# Antibody mutations against a DUF4279 domain-containing protein

Target, a DUF4279 domain-containing protein from Pseudomonadota: MSCLETFATLRILSPTLAPAQIGAALGLEPTRVAALDPSSRYRPRREHHFWAWSSEGRVDSLDGLVHVRAVLDLLQGREQALAGLRQAGCALDVSCYWVSSGQGGPALDLDAMTRLAALGLEIWWDVYFEQERGYSEERPAADGAQ

Starting antibody Fv, with heavy (H:) and light (L:) chains each numbered sequentially: VH: QVQLQESGPGLVKPSETLSLTCTVSGFSGMRGSWHWVRQAPGKGLEWLGVIDIDGFDDYNTPFTSRLTISVDTSKNQFSLKLSSVTAADTAVYYCARSKNKALAHWGQGTLVTVSS VL: EIVLTQSPDFQSVTPKEKVTITCRASQSVKNFLHWYQQKPDQSPKLLIKHATKLESGIPSRFSGSGSGTDFTLTINSLEAEDAATYYCQQSGSQIWTFGQGTKLEIK

All structures and binding effects described here were computed, and none was measured.

## Variant 1: H:F27Y

H:F27Y reduced predicted binding relative to the starting design, which remained the baseline. In CDR-H1, H:F27 had rested against the target's V99, Y128 and E130. Tyrosine added only a hydroxyl, yet the antibody could not be placed reliably, suggesting that this patch preferred an unsubstituted ring.

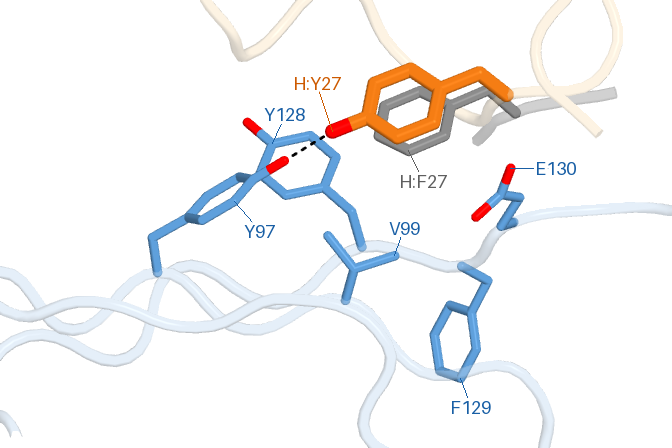
H:F27Y near V99, Y128 and E130, with the old side chain gray, the new one orange and target residues blue. Throughout, dashed lines are the polar contacts of just the one model drawn; the text counts only contacts that most of the models share.

## Variant 2: H:N100S

Predicted binding improved with H:N100S, which became the baseline. This CDR-H3 position gave up a backbone hydrogen bond to target E5. Next door, H:K101 exchanged its backbone hydrogen bond to target E56 for a salt bridge, while framework H:V71 lost packing against target Y42. The smaller serine may have let the loop settle more favorably.

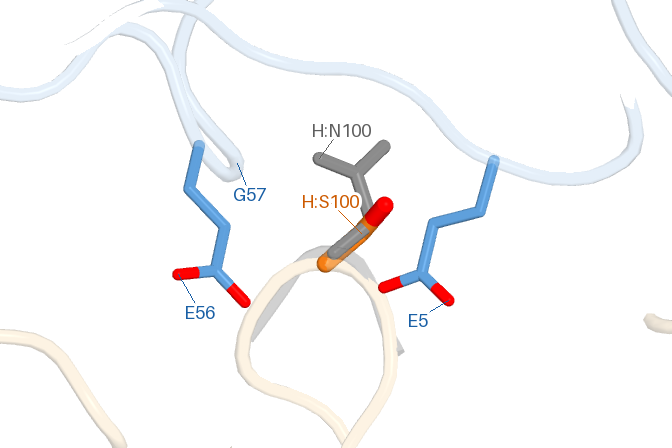
H:N100S beside target E5, E56 and G57.

## Variant 3: H:R31M+H:R97G

H:R31M+H:R97G greatly reduced predicted binding. In CDR-H1, H:R31 had formed a salt bridge with target D126 and a hydrogen bond to Y128. In CDR-H3, H:R97 had done likewise with target E5 and Y97. Neither replacement could supply that chemistry, and no dependable complex emerged, but the cost of each mutation was not separated.

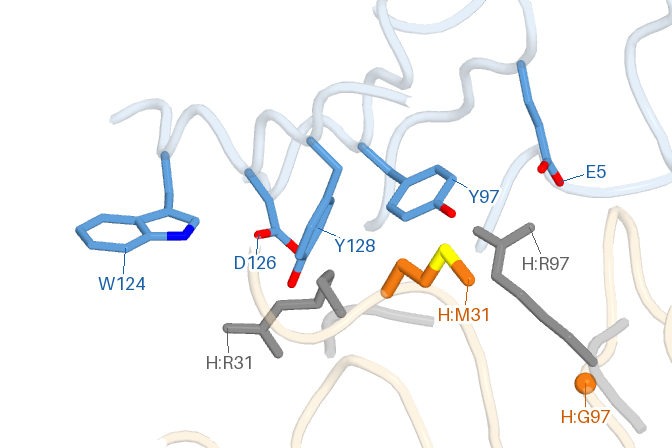
H:R31M+H:R97G with target E5, Y97, D126 and Y128.

## Variant 4: H:D54Y+H:K99F

With H:D54Y+H:K99F, predicted binding was sharply reduced. H:D54 in CDR-H2 had only grazed target R11 and Y42, whereas H:K99 in CDR-H3 had lain against target E5 and hydrogen-bonded to the L4 backbone. Aromatic rings may have suited these charged surroundings poorly, although the model was too uncertain to show how.

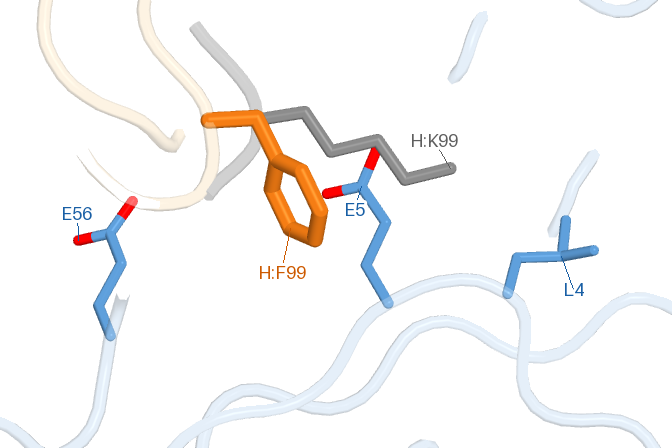
H:K99F near target L4, E5 and E56.

## Variant 5: H:S28M

H:S28M reduced predicted binding. The CDR-H1 serine had packed against target F129 and hydrogen-bonded to its backbone through both main chain and hydroxyl. Methionine, longer and lacking a hydroxyl, merely brushed target Y128 and Q131. Distant contacts also disappeared, including the salt bridge from H:D58 to target R32, suggesting a wider shift.

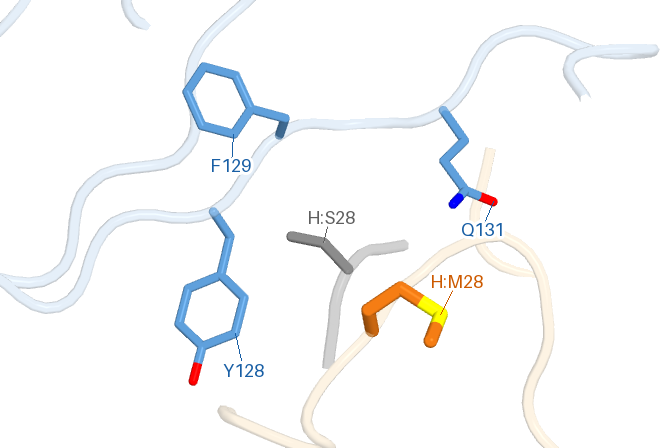
H:S28M alongside target Y128, F129 and Q131.

## Variant 6: H:S28G+L:S56R

Predicted binding was reduced by H:S28G+L:S56R. Glycine lost the hydrogen bonds to target F129, while position L:56 in CDR-L2 made no lasting contact before or after. Since both a larger and a smaller residue lost this anchor, the serine hydroxyl probably helped hold the backbones together.

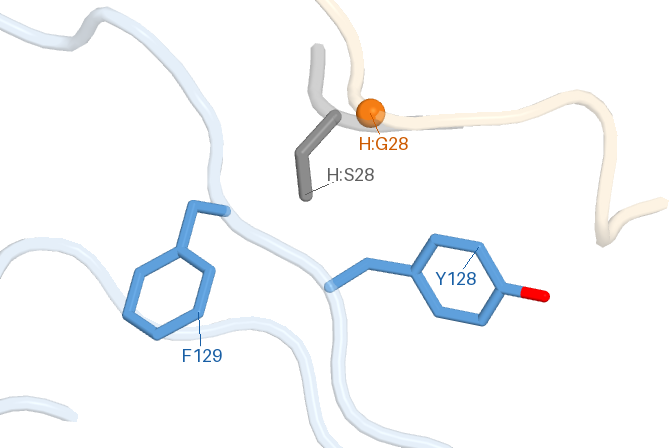
H:S28G next to target Y128 and F129.

## Variant 7: H:D52A+H:K99W

H:D52A+H:K99W brought a large reduction in predicted binding. Alanine removed a CDR-H2 salt bridge to target R32, and tryptophan replaced the lysine that had reached target L4 and E5. No trustworthy arrangement was found. This echoed the earlier aromatic at H:99, but both came with another mutation that might have been responsible.

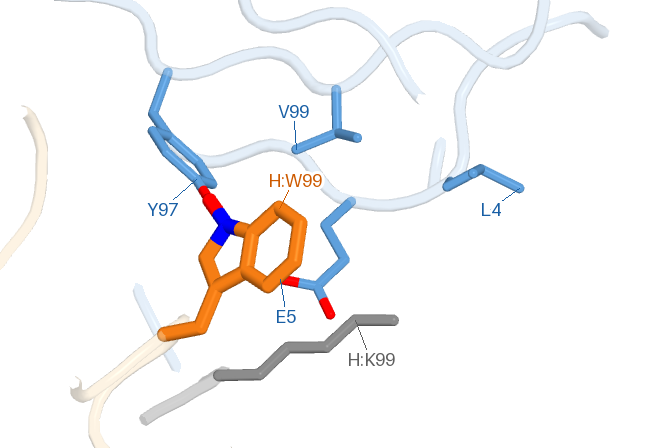
H:K99W with target L4, E5, Y97 and V99.

## Variant 8: L:S56Y

On its own, L:S56Y reduced predicted binding. Serine had made no persistent contact, and tyrosine only skimmed target R139. Meanwhile, H:K101 lost its salt bridge to target E56. That loss may have mattered, but the local contacts did not explain why it happened.

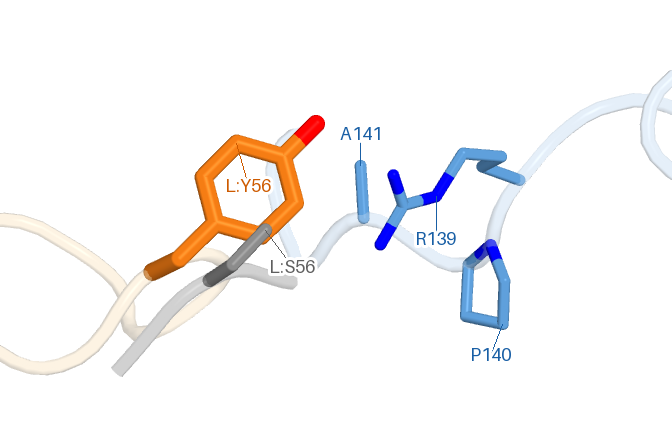
L:S56Y near target R139, P140 and A141.

## Variant 9: H:G55K+L:N31Y

Combining H:G55K+L:N31Y reduced predicted binding. In CDR-L1, tyrosine turned a glancing contact into packing against target G57 and hydrogen bonds to the G57 and R58 backbones. The CDR-H2 lysine, however, found no firm partner near target Y42 and R43, and neighboring H:D57 lost its salt bridge to target R45. This and other losses apparently outweighed the gains.

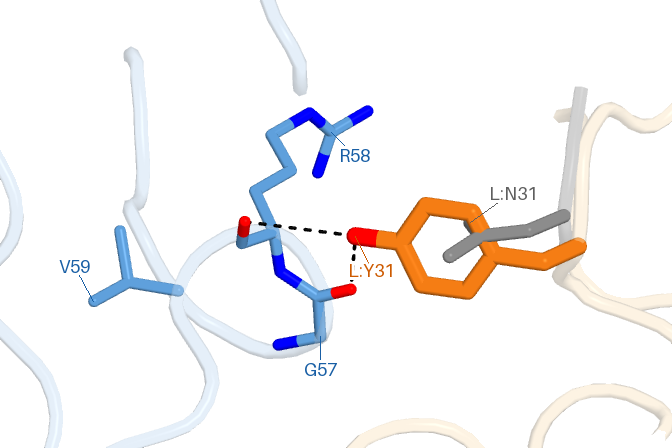
L:N31Y beside target G57, R58 and V59.

## Variant 10: H:F27I+L:K53N

Predicted binding was greatly reduced with H:F27I+L:K53N. Branched isoleucine replaced the flat ring against target V99, Y128 and E130, while neutral asparagine could not preserve the CDR-L2 salt bridge to target D60. The complex could not be modelled with confidence, and either change could have contributed.

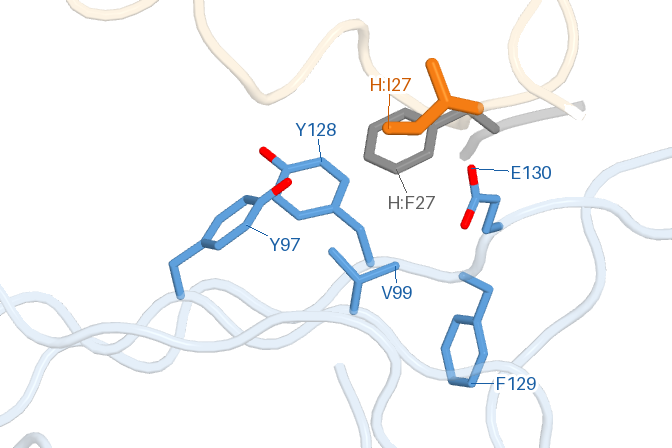
H:F27I among target V99, Y128 and E130.

## Variant 11: H:F27L+L:Q94F

H:F27L+L:Q94F strongly reduced predicted binding. Leucine kept H:27 hydrophobic but removed its ring. In CDR-L3, L:Q94 had leaned on target R32 and hydrogen-bonded to the V33 backbone, a bond that a phenylalanine side chain cannot make. With the antibody's placement uncertain, both losses remained plausible causes.

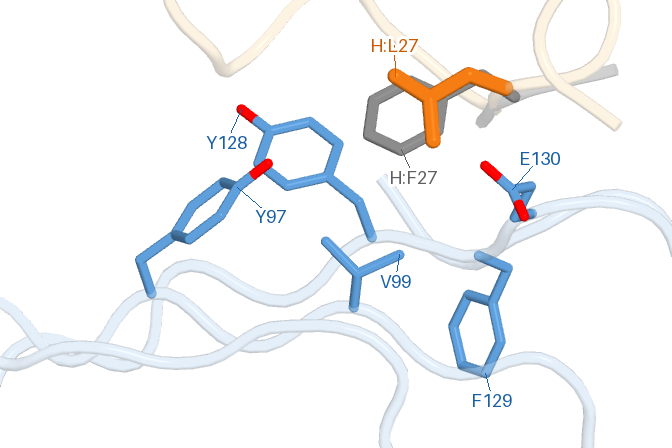
H:F27L facing target V99, Y128 and E130.

## Variant 12: H:F27Y+L:N31K

The pair H:F27Y+L:N31K reduced predicted binding. This time the tyrosine could be placed: it hydrogen-bonded to target Y97 and kept V99 and E130, but no longer packed against Y128. L:K31 made only marginal contact, and H:K99 lost its bond to target L4. As in variant 1, tyrosine seemed a poorer fit than phenylalanine.

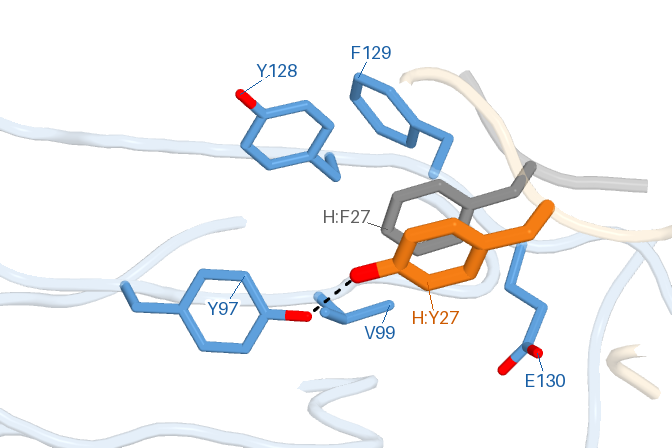
H:F27Y with target Y97, V99, Y128 and E130.

## Variant 13: H:D58K+L:N31T

A large reduction in predicted binding followed H:D58K+L:N31T, leaving no reliable model of the complex. H:D58 in CDR-H2 had formed a salt bridge with target R32, whereas L:N31 had scarcely reached target G57. Repulsion between lysine and arginine was the likelier cause, though it was not tested alone.

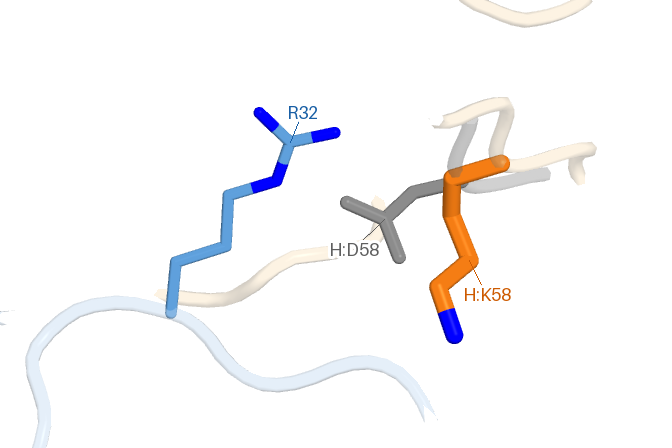
H:D58K beside target R32.

## Variant 14: H:F56W+H:K101L

H:F56W+H:K101L improved predicted binding, and both joined H:N100S in the baseline. In CDR-H2, tryptophan retained the packing against target A34, R45 and F50 and the backbone hydrogen bond to R32. Leucine surrendered the salt bridge to target E56 but lay against both E56 and G57. Fuller packing at either site may have accounted for the gain.

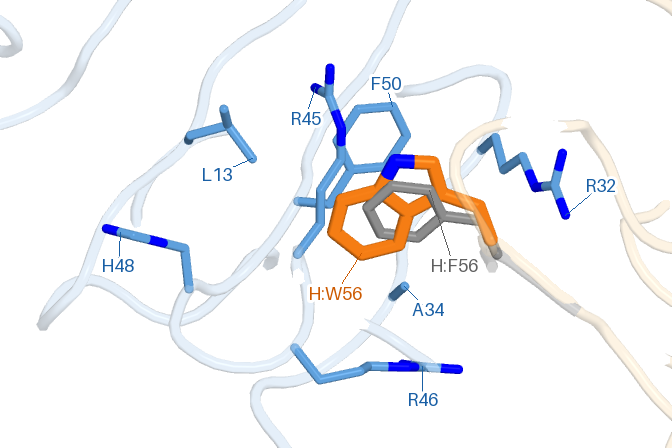
H:F56W among target R32, A34, R45 and F50.

## Variant 15: H:G32D+L:F32E

Against the new baseline, H:G32D+L:F32E greatly reduced predicted binding. Where the CDR-H1 glycine had made no stable contact, aspartate hydrogen-bonded to target Y97 but brought negative charge close to E5. In CDR-L1, glutamate lost the ring's packing against target G57 and R58. Repulsion and lost packing probably outweighed gains such as a salt bridge from H:R97 to target E130.

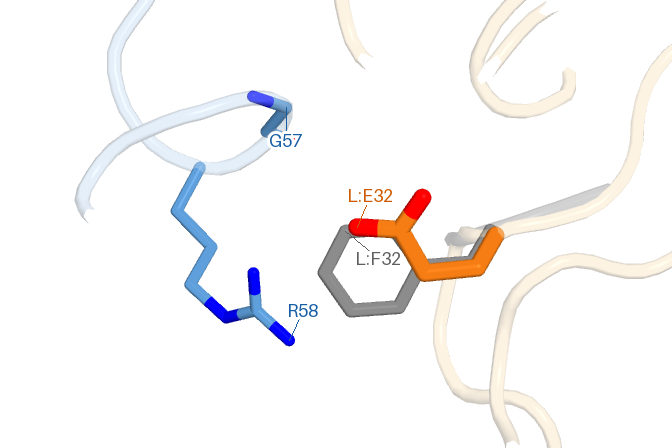
L:F32E next to target G57 and R58.

## Variant 16: H:R31P+H:D54E

Predicted binding was greatly improved by H:R31P+H:D54E, and both were kept. Proline gave up the salt bridge to target D126 and nestled against Y97, V99 and Y128. Glutamate preserved the salt bridge to target R11 that H:D54 had formed by this stage.

Nearby, H:G32 gained a backbone hydrogen bond to target Y97, and H:I53 gained packing against target Y128 as H:F27 lost it. H:Q1 and H:V2 lost backbone hydrogen bonds. A compact, rigid proline may have suited this largely nonpolar patch, but neither mutation was tested alone.

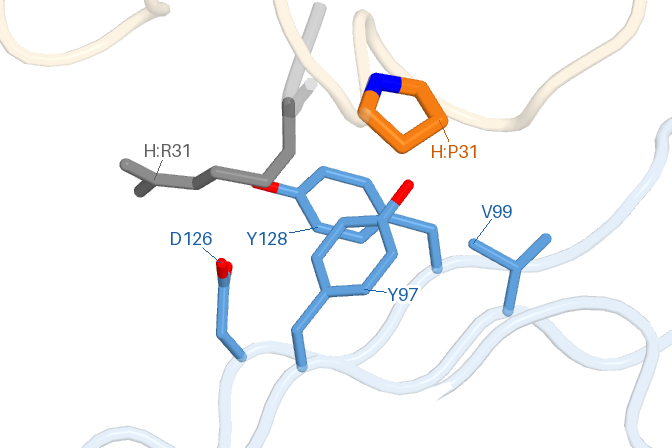
H:R31P with target Y97, V99, D126 and Y128.

## The resulting design

The best design carried H:R31P+H:D54E+H:F56W+H:N100S+H:K101L. Its predicted binding was greatly improved over the start, and its interface was modelled with confidence.

Its sequence: VH: QVQLQESGPGLVKPSETLSLTCTVSGFSGMPGSWHWVRQAPGKGLEWLGVIDIEGWDDYNTPFTSRLTISVDTSKNQFSLKLSSVTAADTAVYYCARSKSLALAHWGQGTLVTVSS VL: EIVLTQSPDFQSVTPKEKVTITCRASQSVKNFLHWYQQKPDQSPKLLIKHATKLESGIPSRFSGSGSGTDFTLTINSLEAEDAATYYCQQSGSQIWTFGQGTKLEIK

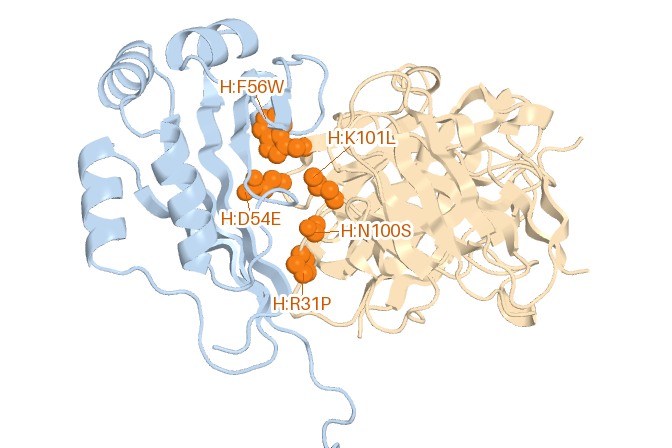
The whole complex, with the target pale blue, the antibody pale orange and the mutated side chains as orange spheres.

## What this target wants from a binder

The predictions favored close packing around target Y97, V99 and Y128, supplied by H:F27, H:P31 and H:I53, with the small hydroxyl of H:S28 anchoring the target's F129 backbone. They also favored a broad aromatic at H:56 against target A34, R45 and F50. Along target E56 to R58, the preferred combination was a small H:S100 with nonpolar H:L101 and L:F32.

Complementary charges surrounded these patches. Acidic H:E54, H:D57 and H:D58 met target R11, R45 and R32, respectively. Basic H:R97 and H:K99 faced target E5, and L:K53 paired with target D60. Polar L:Q94 reached the target's V33 backbone.

The predictions argued against replacing H:F27 or H:S28, and against tyrosine at L:56. Less directly, paired mutations warned against aromatics at H:99, acids at H:32 or L:32, and removing the acids at H:52 or H:58. A new hydrogen bond did not ensure better predicted binding, and a salt bridge could be given up when close packing took its place.